Scientist: The target is a bacterial plasmid stabilization protein, with this sequence: MYKILIKKSAEKDIDGINEPYLSAIINDIESLKENPRNINVKKLVNKSNEYRLRVGDYRVLFFIEEEEKVIKISRVIHRKDAYK

The starting antibody Fv, its heavy (HC) and light (LC) chains each numbered sequentially, is: VH: QVQLQESGPGLVKPSETLSLTCTVSGGDSSISTSYWGWIRQPPGKGLEWIGSIYNGESTYYNPSLKSRVTISVDTSKNQFSLKMNSMTAADTAVYYCARLRPWLQSELGPLKSFSIEYWGQGTLVTVSS VL: QSALTQPPSVSGAPGQRVAISCTGSSANIGGGYAVHWYQQLPRTAPKLLIYGNSKRPSGVPDRFSGSQSGTSASLVITGLQPEDEADYFCQSYDGNTKTQVFGTGTKVTVL

The predicted pose of the binder on its target:
Amino acid sequence: MYKILIKKSAEKDIDGINEPYLSAIINDIESLKENPRNINVKKLVNKSNEYRLRVGDYRVLFFIEEEEKVIKISRVIHRKDAYK
Amino acid sequence: QVQLQESGPGLVKPSETLSLTCTVSGGDSSISTSYWGWIRQPPGKGLEWIGSIYNGESTYYNPSLKSRVTISVDTSKNQFSLKMNSMTAADTAVYYCARLRPWLQSELGPLKSFSIEYWGQGTLVTVSS
Amino acid sequence: QSALTQPPSVSGAPGQRVAISCTGSSANIGGGYAVHWYQQLPRTAPKLLIYGNSKRPSGVPDRFSGSQSGTSASLVITGLQPEDEADYFCQSYDGNTKTQVFGTGTKVTVL
């Protein structure tokens, strides 16, 4: 299983998210422990170890440190803001 | 607004099992999209967390109660339940069901911190010898 | 068993400022675990008042504010009103007992 760490930037993003979206996002983040490359995950082309988890209209951006089996959640953003 | 209503017996005999049900209604109240929990308050005293559940699978129990507590979900009835076996006089309390808001910490692995977003009205359970 | 320590009571006249301390340890508040606050009016269920140290849910007046520093947290009520007379509880997570922990509770009396 992977260990999940939350960066301060993602913690701040999550502060602004209301239910029911918050619980869905956190549950799907938890699912990354078993499979960080599931059907809702896409590897980002412009960077080598960055990934995006889709949760409805939200995108969870994360890194995988495969050797340590650590997932670092960097951002949780609405898709309308994702091009930034 | 999400509404929570506890139901179950108000009187339990020592050594027997308490069974409480929480019915969830109103608002964005789907049982499968939120974290749910149980908290108790002995009469005239403070609050004690019992445990929580998400989607029938992920449970987090107070370790001091873990050996005798089971929390479960019935999605068809939009309900979740508390079972607590081996009841004693020390278990006499008002029992609250709740909707929890998870809180992620930057140094944490599994979810550990919750705020209690909505509380049920509470039901007094007396354990009588 | 690990409770967060609060003063048993505080009091103030209408319009005054009162502060309620919540004292923990390095295992809970000092470990970076967020503090939440609840208001319990007589014979009612608690209600969420402050979450994530300082955030107010919709409908909670801005005269309630929360803060955290070191191993302690504080709830401040400004412009104290008669309807603020209640019990107040802080809450955090304790990494040693691996459970949610509540404060011992503070009764606010409005004079």

Colleague: None of these binders has been made or tested, so every structure and outcome is a prediction.

Scientist: What does the first step, HC S34Y, do?

Colleague: It ranks higher and becomes the baseline. In CDR-H1, Ser34 only grazes target Ser23, while the larger tyrosine rests against target Glu19 and Pro20, which probably explains the gain. HC Ser106 also picks up a hydrogen bond to target Glu11.

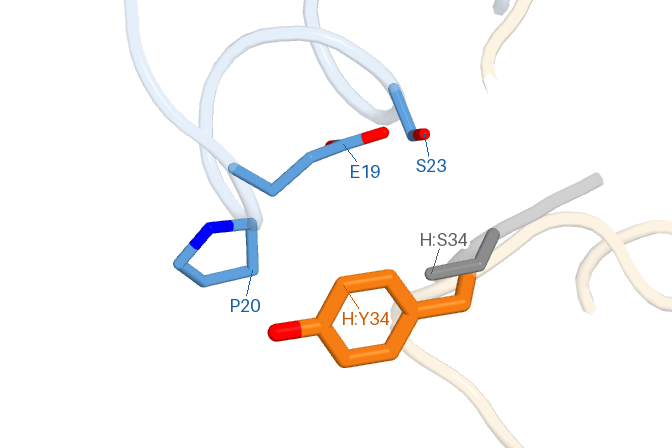
HC S34Y, with the old side chain in gray, the new one in orange, and target Glu19, Pro20 and Ser23 in blue. Throughout, dashed lines are the polar contacts of just the one model drawn; the discussion ignores those that don't recur across predictions.

Scientist: And HC L104K + S106L, in CDR-H3?

Colleague: Computed binding goes down, so neither swap stays. HC Leu104 sits against target Ile6, Ile14 and Ile26, but lysine keeps only Ile6, and its charge probably suits this hydrophobic patch poorly. Leucine at HC 106 touches more of the target but cannot form serine's side-chain hydrogen bond to Glu11. HC Glu107 also loses its backbone bond with target Ile6.

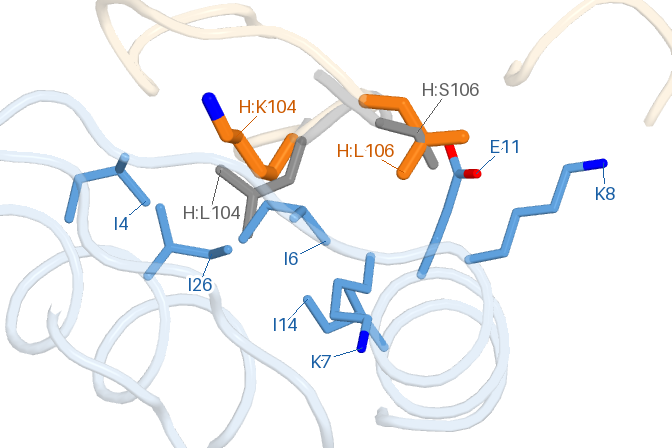
HC L104K + S106L beside target Ile6, Lys8, Glu11, Ile14 and Ile26.

Scientist: How does HC Y34R + Y54H + Y60S fare?

Colleague: It ranks lower and is dropped. In a shifted pose, HC Arg34 forms a salt bridge with target Glu19, HC His54 trades packing for a hydrogen bond to target Asn27, and HC Ser60 loses tyrosine's faint touch on target Glu30. HC Arg101 gains hydrogen bonds to the target backbone, but those from HC Ser106 and Glu107 disappear. The new polar contacts apparently don't repay the losses.

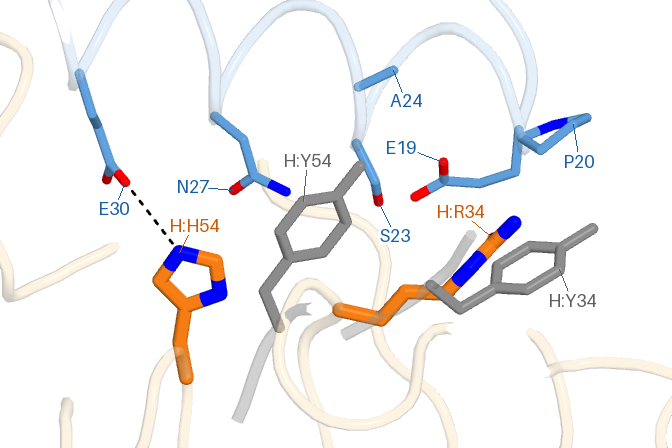
HC Y34R + Y54H with target Glu19, Pro20, Ser23 and Asn27.

Scientist: What about HC D28S + Y54F + R101K?

Colleague: The modelled interaction gets weaker, and the baseline holds. HC Phe54 keeps tyrosine's contacts with target Ser23 and Asn27 and adds Ala24. However, HC Lys101 only brushes target Leu22, where arginine packs, and HC Ser28 gives up a marginal contact with target Pro20. Losing arginine's reach may matter, though no swap is isolated.

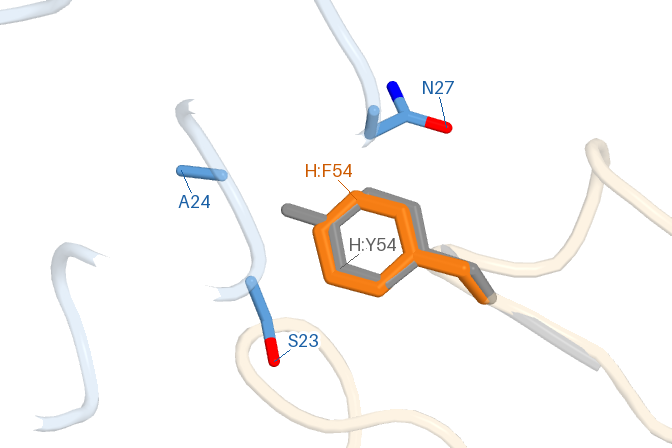
HC Y54F near target Ser23, Ala24 and Asn27.

Scientist: What happens with HC Y34V + R101N?

Colleague: It is predicted to bind far worse and is discarded. No reliable pose emerges, so I can only infer that the shorter side chains forfeit the packing of HC Tyr34 on target Glu19 and Pro20, and of HC Arg101 on target Leu22.

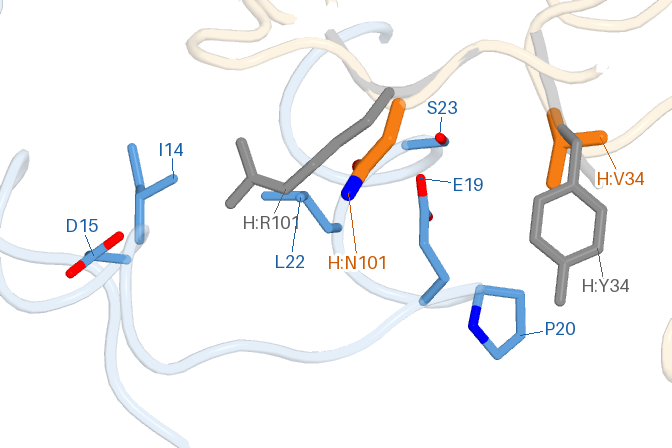
HC Y34V + R101N laid onto the baseline pose, with target Glu19, Pro20 and Leu22.

Scientist: And HC L100R on its own?

Colleague: Computed binding goes down sharply, so leucine stays. HC Leu100 hardly reaches target Glu19, and the variant has no dependable pose, so contacts don't explain this. A long, charged side chain might disturb the base of CDR-H3.

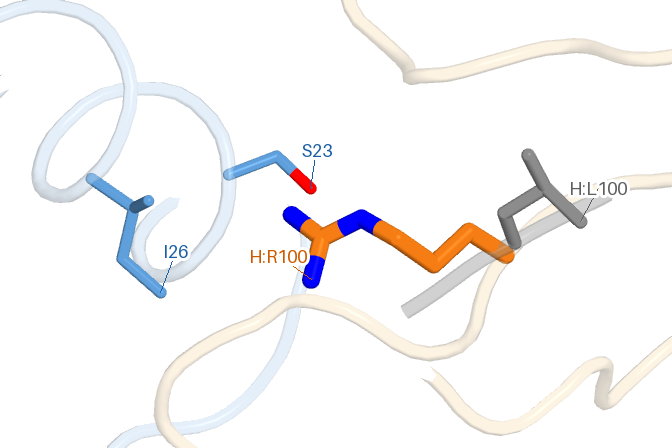
HC L100R placed on the baseline pose, near target Ser23 and Ile26.

Scientist: Where does HC R101P + L111I land?

Colleague: It ranks far lower and is set aside. In the baseline, HC Arg101 meets target Leu22, and HC Leu111 meets target Ile29 and Glu30. The variant cannot be placed with confidence. Proline and beta-branched isoleucine both restrict the backbone, so either could distort the loop.

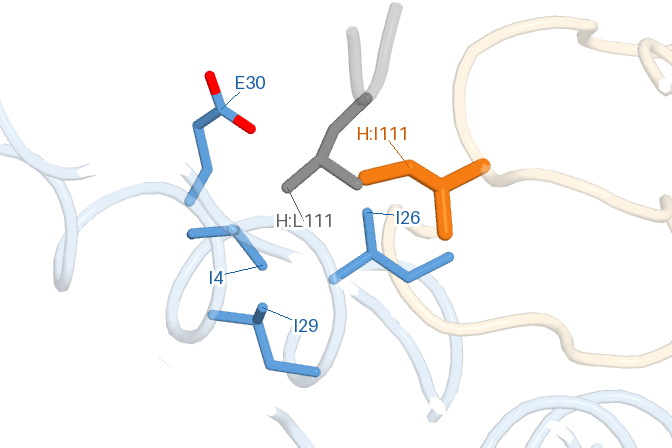
HC L111I overlaid on the baseline pose, with target Ile4, Ile26, Ile29 and Glu30.

Scientist: What does HC L100N do?

Colleague: It ranks about the same, and the baseline keeps leucine. Asparagine likewise just skims target Glu19, while HC Leu111 gains target Ile26 and HC Lys112 loses target Glu30. Polarity seems tolerable here, which points to size or charge as arginine's problem.

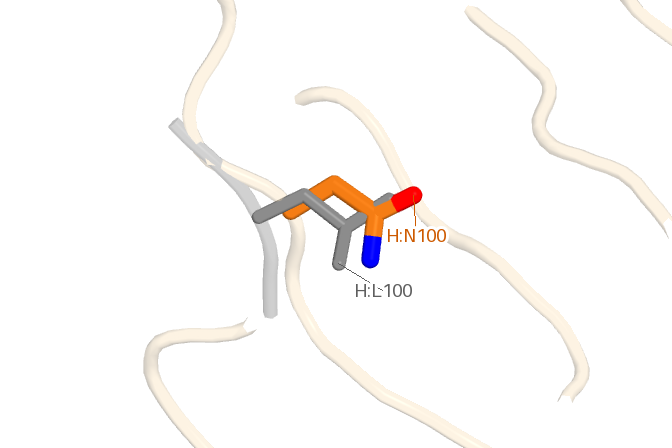
HC L100N, with no target residue close enough to draw.

Scientist: How about HC Y34H?

Colleague: Computed binding is essentially unchanged, so tyrosine remains. Histidine holds on to target Glu19, and HC Thr33 takes over target Pro20, although HC Glu107 loses its backbone bond to target Ile6. A smaller aromatic ring appears sufficient.

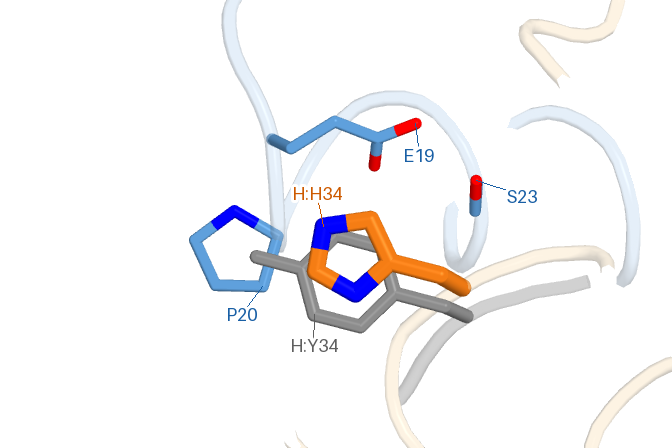
HC Y34H next to target Glu19, Pro20 and Ser23.

Scientist: And HC S106V?

Colleague: That swap is predicted to destabilize the complex and isn't kept. Serine lies against target Lys8 and hydrogen-bonds to Glu11, whereas valine only grazes target Ile6 and Glu11. New contacts from HC Leu111 don't rescue it, suggesting that this spot beside charged residues prefers a polar side chain.

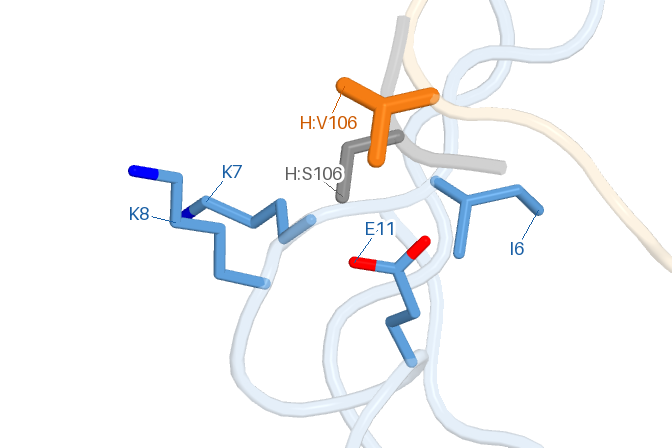
HC S106V with target Ile6, Lys7, Lys8 and Glu11.

Scientist: What comes of HC Y35F + S106N + G109E?

Colleague: The modelled interaction gets stronger, and all three swaps enter the baseline. HC Phe35 keeps target Ser23 and adds Ile26, a fitting partner for a nonpolar ring. HC Asn106 makes backbone hydrogen bonds with target Ile6 and Glu11, while HC Glu109 has no stable contact where glycine skims target Ile4. The pose also moves, with HC Arg101 bonding to the backbone of target Ile14, Asp15 and Ile17. No single swap can take the credit.

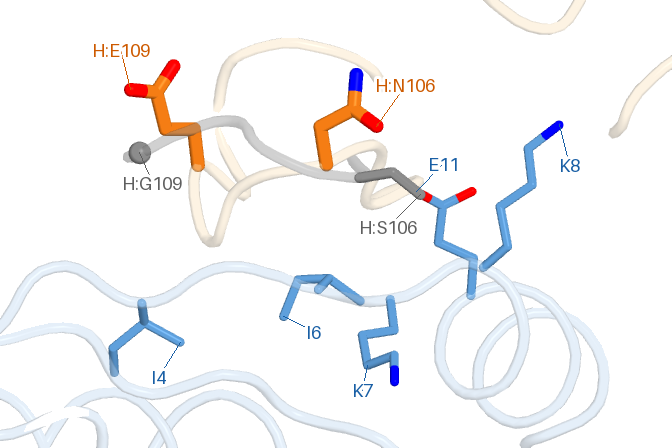
HC S106N + G109E alongside target Ile4, Ile6, Lys8 and Glu11.

Scientist: What about HC S29D + K112V?

Colleague: It is predicted to bind better, and both swaps carry forward. Neither old residue holds a steady contact in the baseline. After another pose shift, HC Asp29 lies against target Pro20, and HC Val112 against target Ile26 and Glu30. This added packing along the helix may outweigh the bonds HC Arg101 loses to target Ile14 and Asp15.

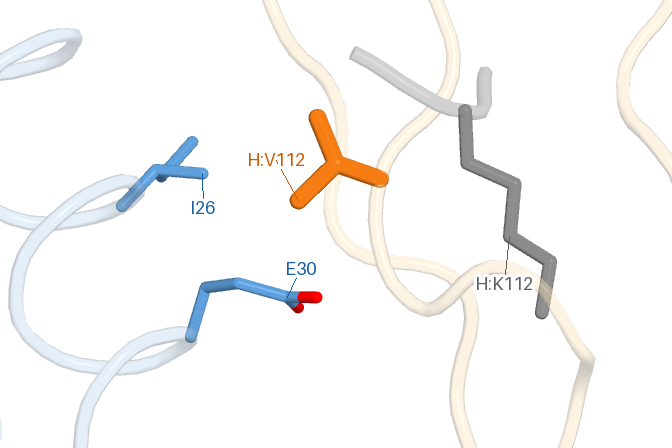
HC K112V by target Ile26 and Glu30, with the old binder laid onto the new pose.

Scientist: And the reversal, HC N106S?

Colleague: The ranking is about level, so asparagine stays. Its packing and hydrogen bond at target Ile6 give way to serine's bonds with target Lys8 and Glu11, while HC Glu107 and Leu108 pair with the Ile6 backbone. Either small polar residue seems to serve.

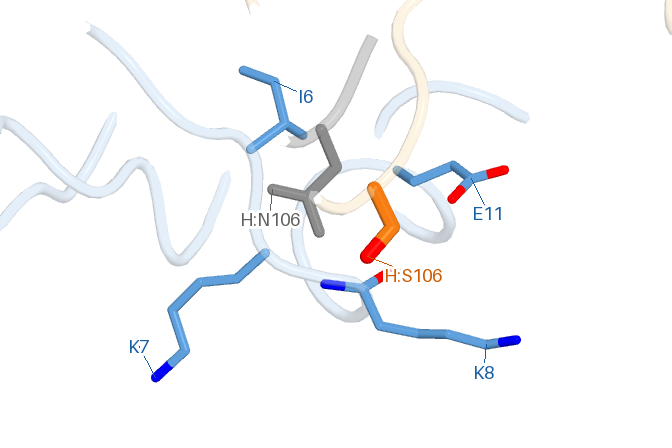
HC N106S near target Ile6, Lys8 and Glu11, with the old binder overlaid on the new pose.

Scientist: How does HC P110A do?

Colleague: It is predicted to stabilize the complex and joins the baseline. Proline makes no lasting contact, but alanine nestles against target Ile4 and Ile6 and forms a backbone-to-backbone hydrogen bond with Ile4. Unlike proline, alanine has a backbone NH and more freedom to extend, which plausibly helps it pair with the target's strand, even as HC Asn106 lets go of Ile6.

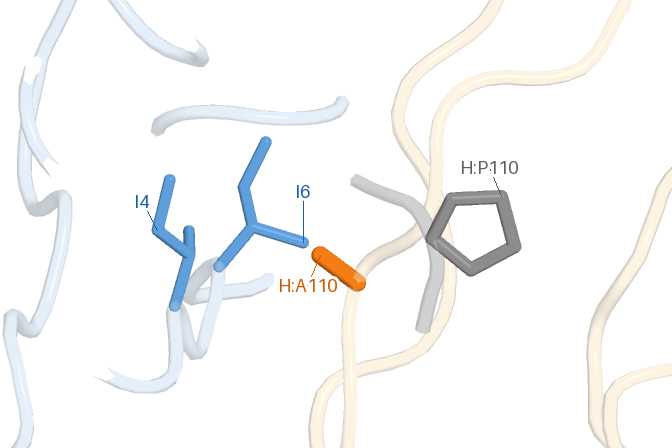
HC P110A beside target Ile4 and Ile6, with the old binder placed on the new pose.

Scientist: What happens with HC T33Y + L104V?

Colleague: It ranks far lower, and the baseline stands. HC Tyr33 presses on target Pro20, which threonine only brushes. HC Val104 keeps target Ile6 and Ile26 but exchanges Ile29 for Ile14. HC Ala110 loses both its bond and its packing with target Ile4, so a loosened hold on the strand is a likely cost.

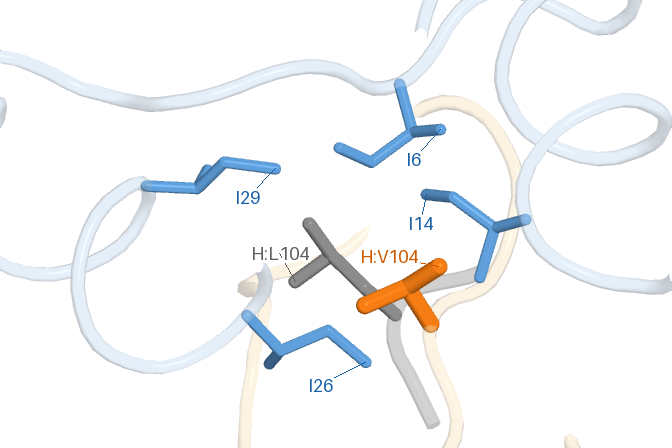
HC L104V among target Ile6, Ile14, Ile26 and Ile29.

Scientist: And HC L104V alone?

Colleague: Computed binding goes down, so leucine is retained. Valine again trades target Ile29 for Ile14, and HC Ala110 again loses its backbone bond. Being hydrophobic is apparently not enough without leucine's length and shape. The drop is smaller than in the previous step, suggesting that HC T33Y adds a penalty in that pairing.

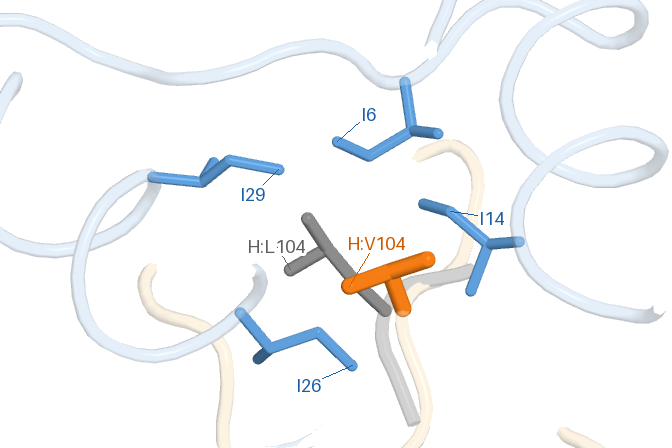
HC L104V as a single swap, with target Ile6, Ile14, Ile26 and Ile29.

Scientist: What does HC T33S do?

Colleague: It is predicted to bind about as well, and threonine stays. Both residues lightly touch target Pro20 and Ser23, and losing a faint contact with target Glu19 seems to cost little.

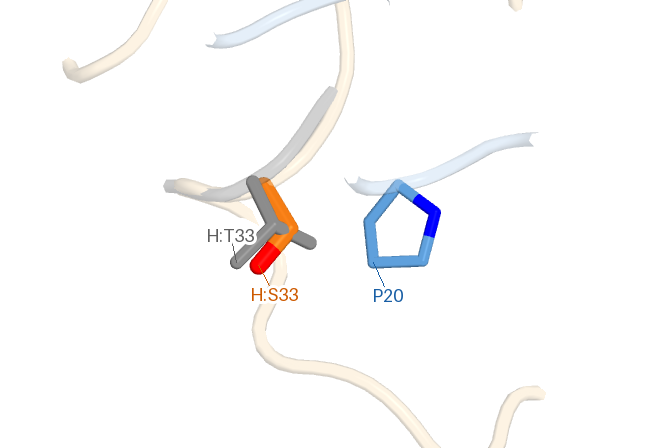
HC T33S beside target Pro20.

Scientist: Which design is best overall?

Colleague: The one carrying HC S29D + S34Y + Y35F + S106N + G109E + P110A + K112V. It ranks far higher than the start, and its interface is confidently predicted. Its sequence is: VH: QVQLQESGPGLVKPSETLSLTCTVSGGDDSISTYFWGWIRQPPGKGLEWIGSIYNGESTYYNPSLKSRVTISVDTSKNQFSLKMNSMTAADTAVYYCARLRPWLQNELEALVSFSIEYWGQGTLVTVSS VL: QSALTQPPSVSGAPGQRVAISCTGSSANIGGGYAVHWYQQLPRTAPKLLIYGNSKRPSGVPDRFSGSQSGTSASLVITGLQPEDEADYFCQSYDGNTKTQVFGTGTKVTVL

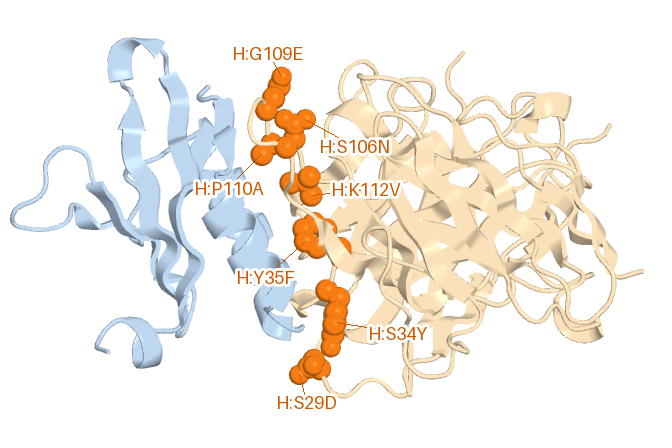
The whole final complex, with the target in pale blue, the binder in pale orange, and side chains that differ from the start as orange spheres.

Scientist: So what does this target want from a binder?

Colleague: The predictions favor a CDR-H3 that covers target Ile6, Leu22, Ile26 and Ile29 with nonpolar side chains, here HC Pro102, Leu104 and Val112, and pairs its backbone with the target's strand, as HC Ala110 does at Ile4. Aromatic rings at HC 34, 35 and 54 line the target from Glu19 to Asn27, and HC 106 does best with serine or asparagine.

They also favor keeping HC Arg101 against target Leu22, although its replacements all come with other swaps. They argue against lysine or valine at HC 104, hydrophobic residues at HC 106, arginine at HC 100, proline at HC 110 and probably tyrosine at HC 33.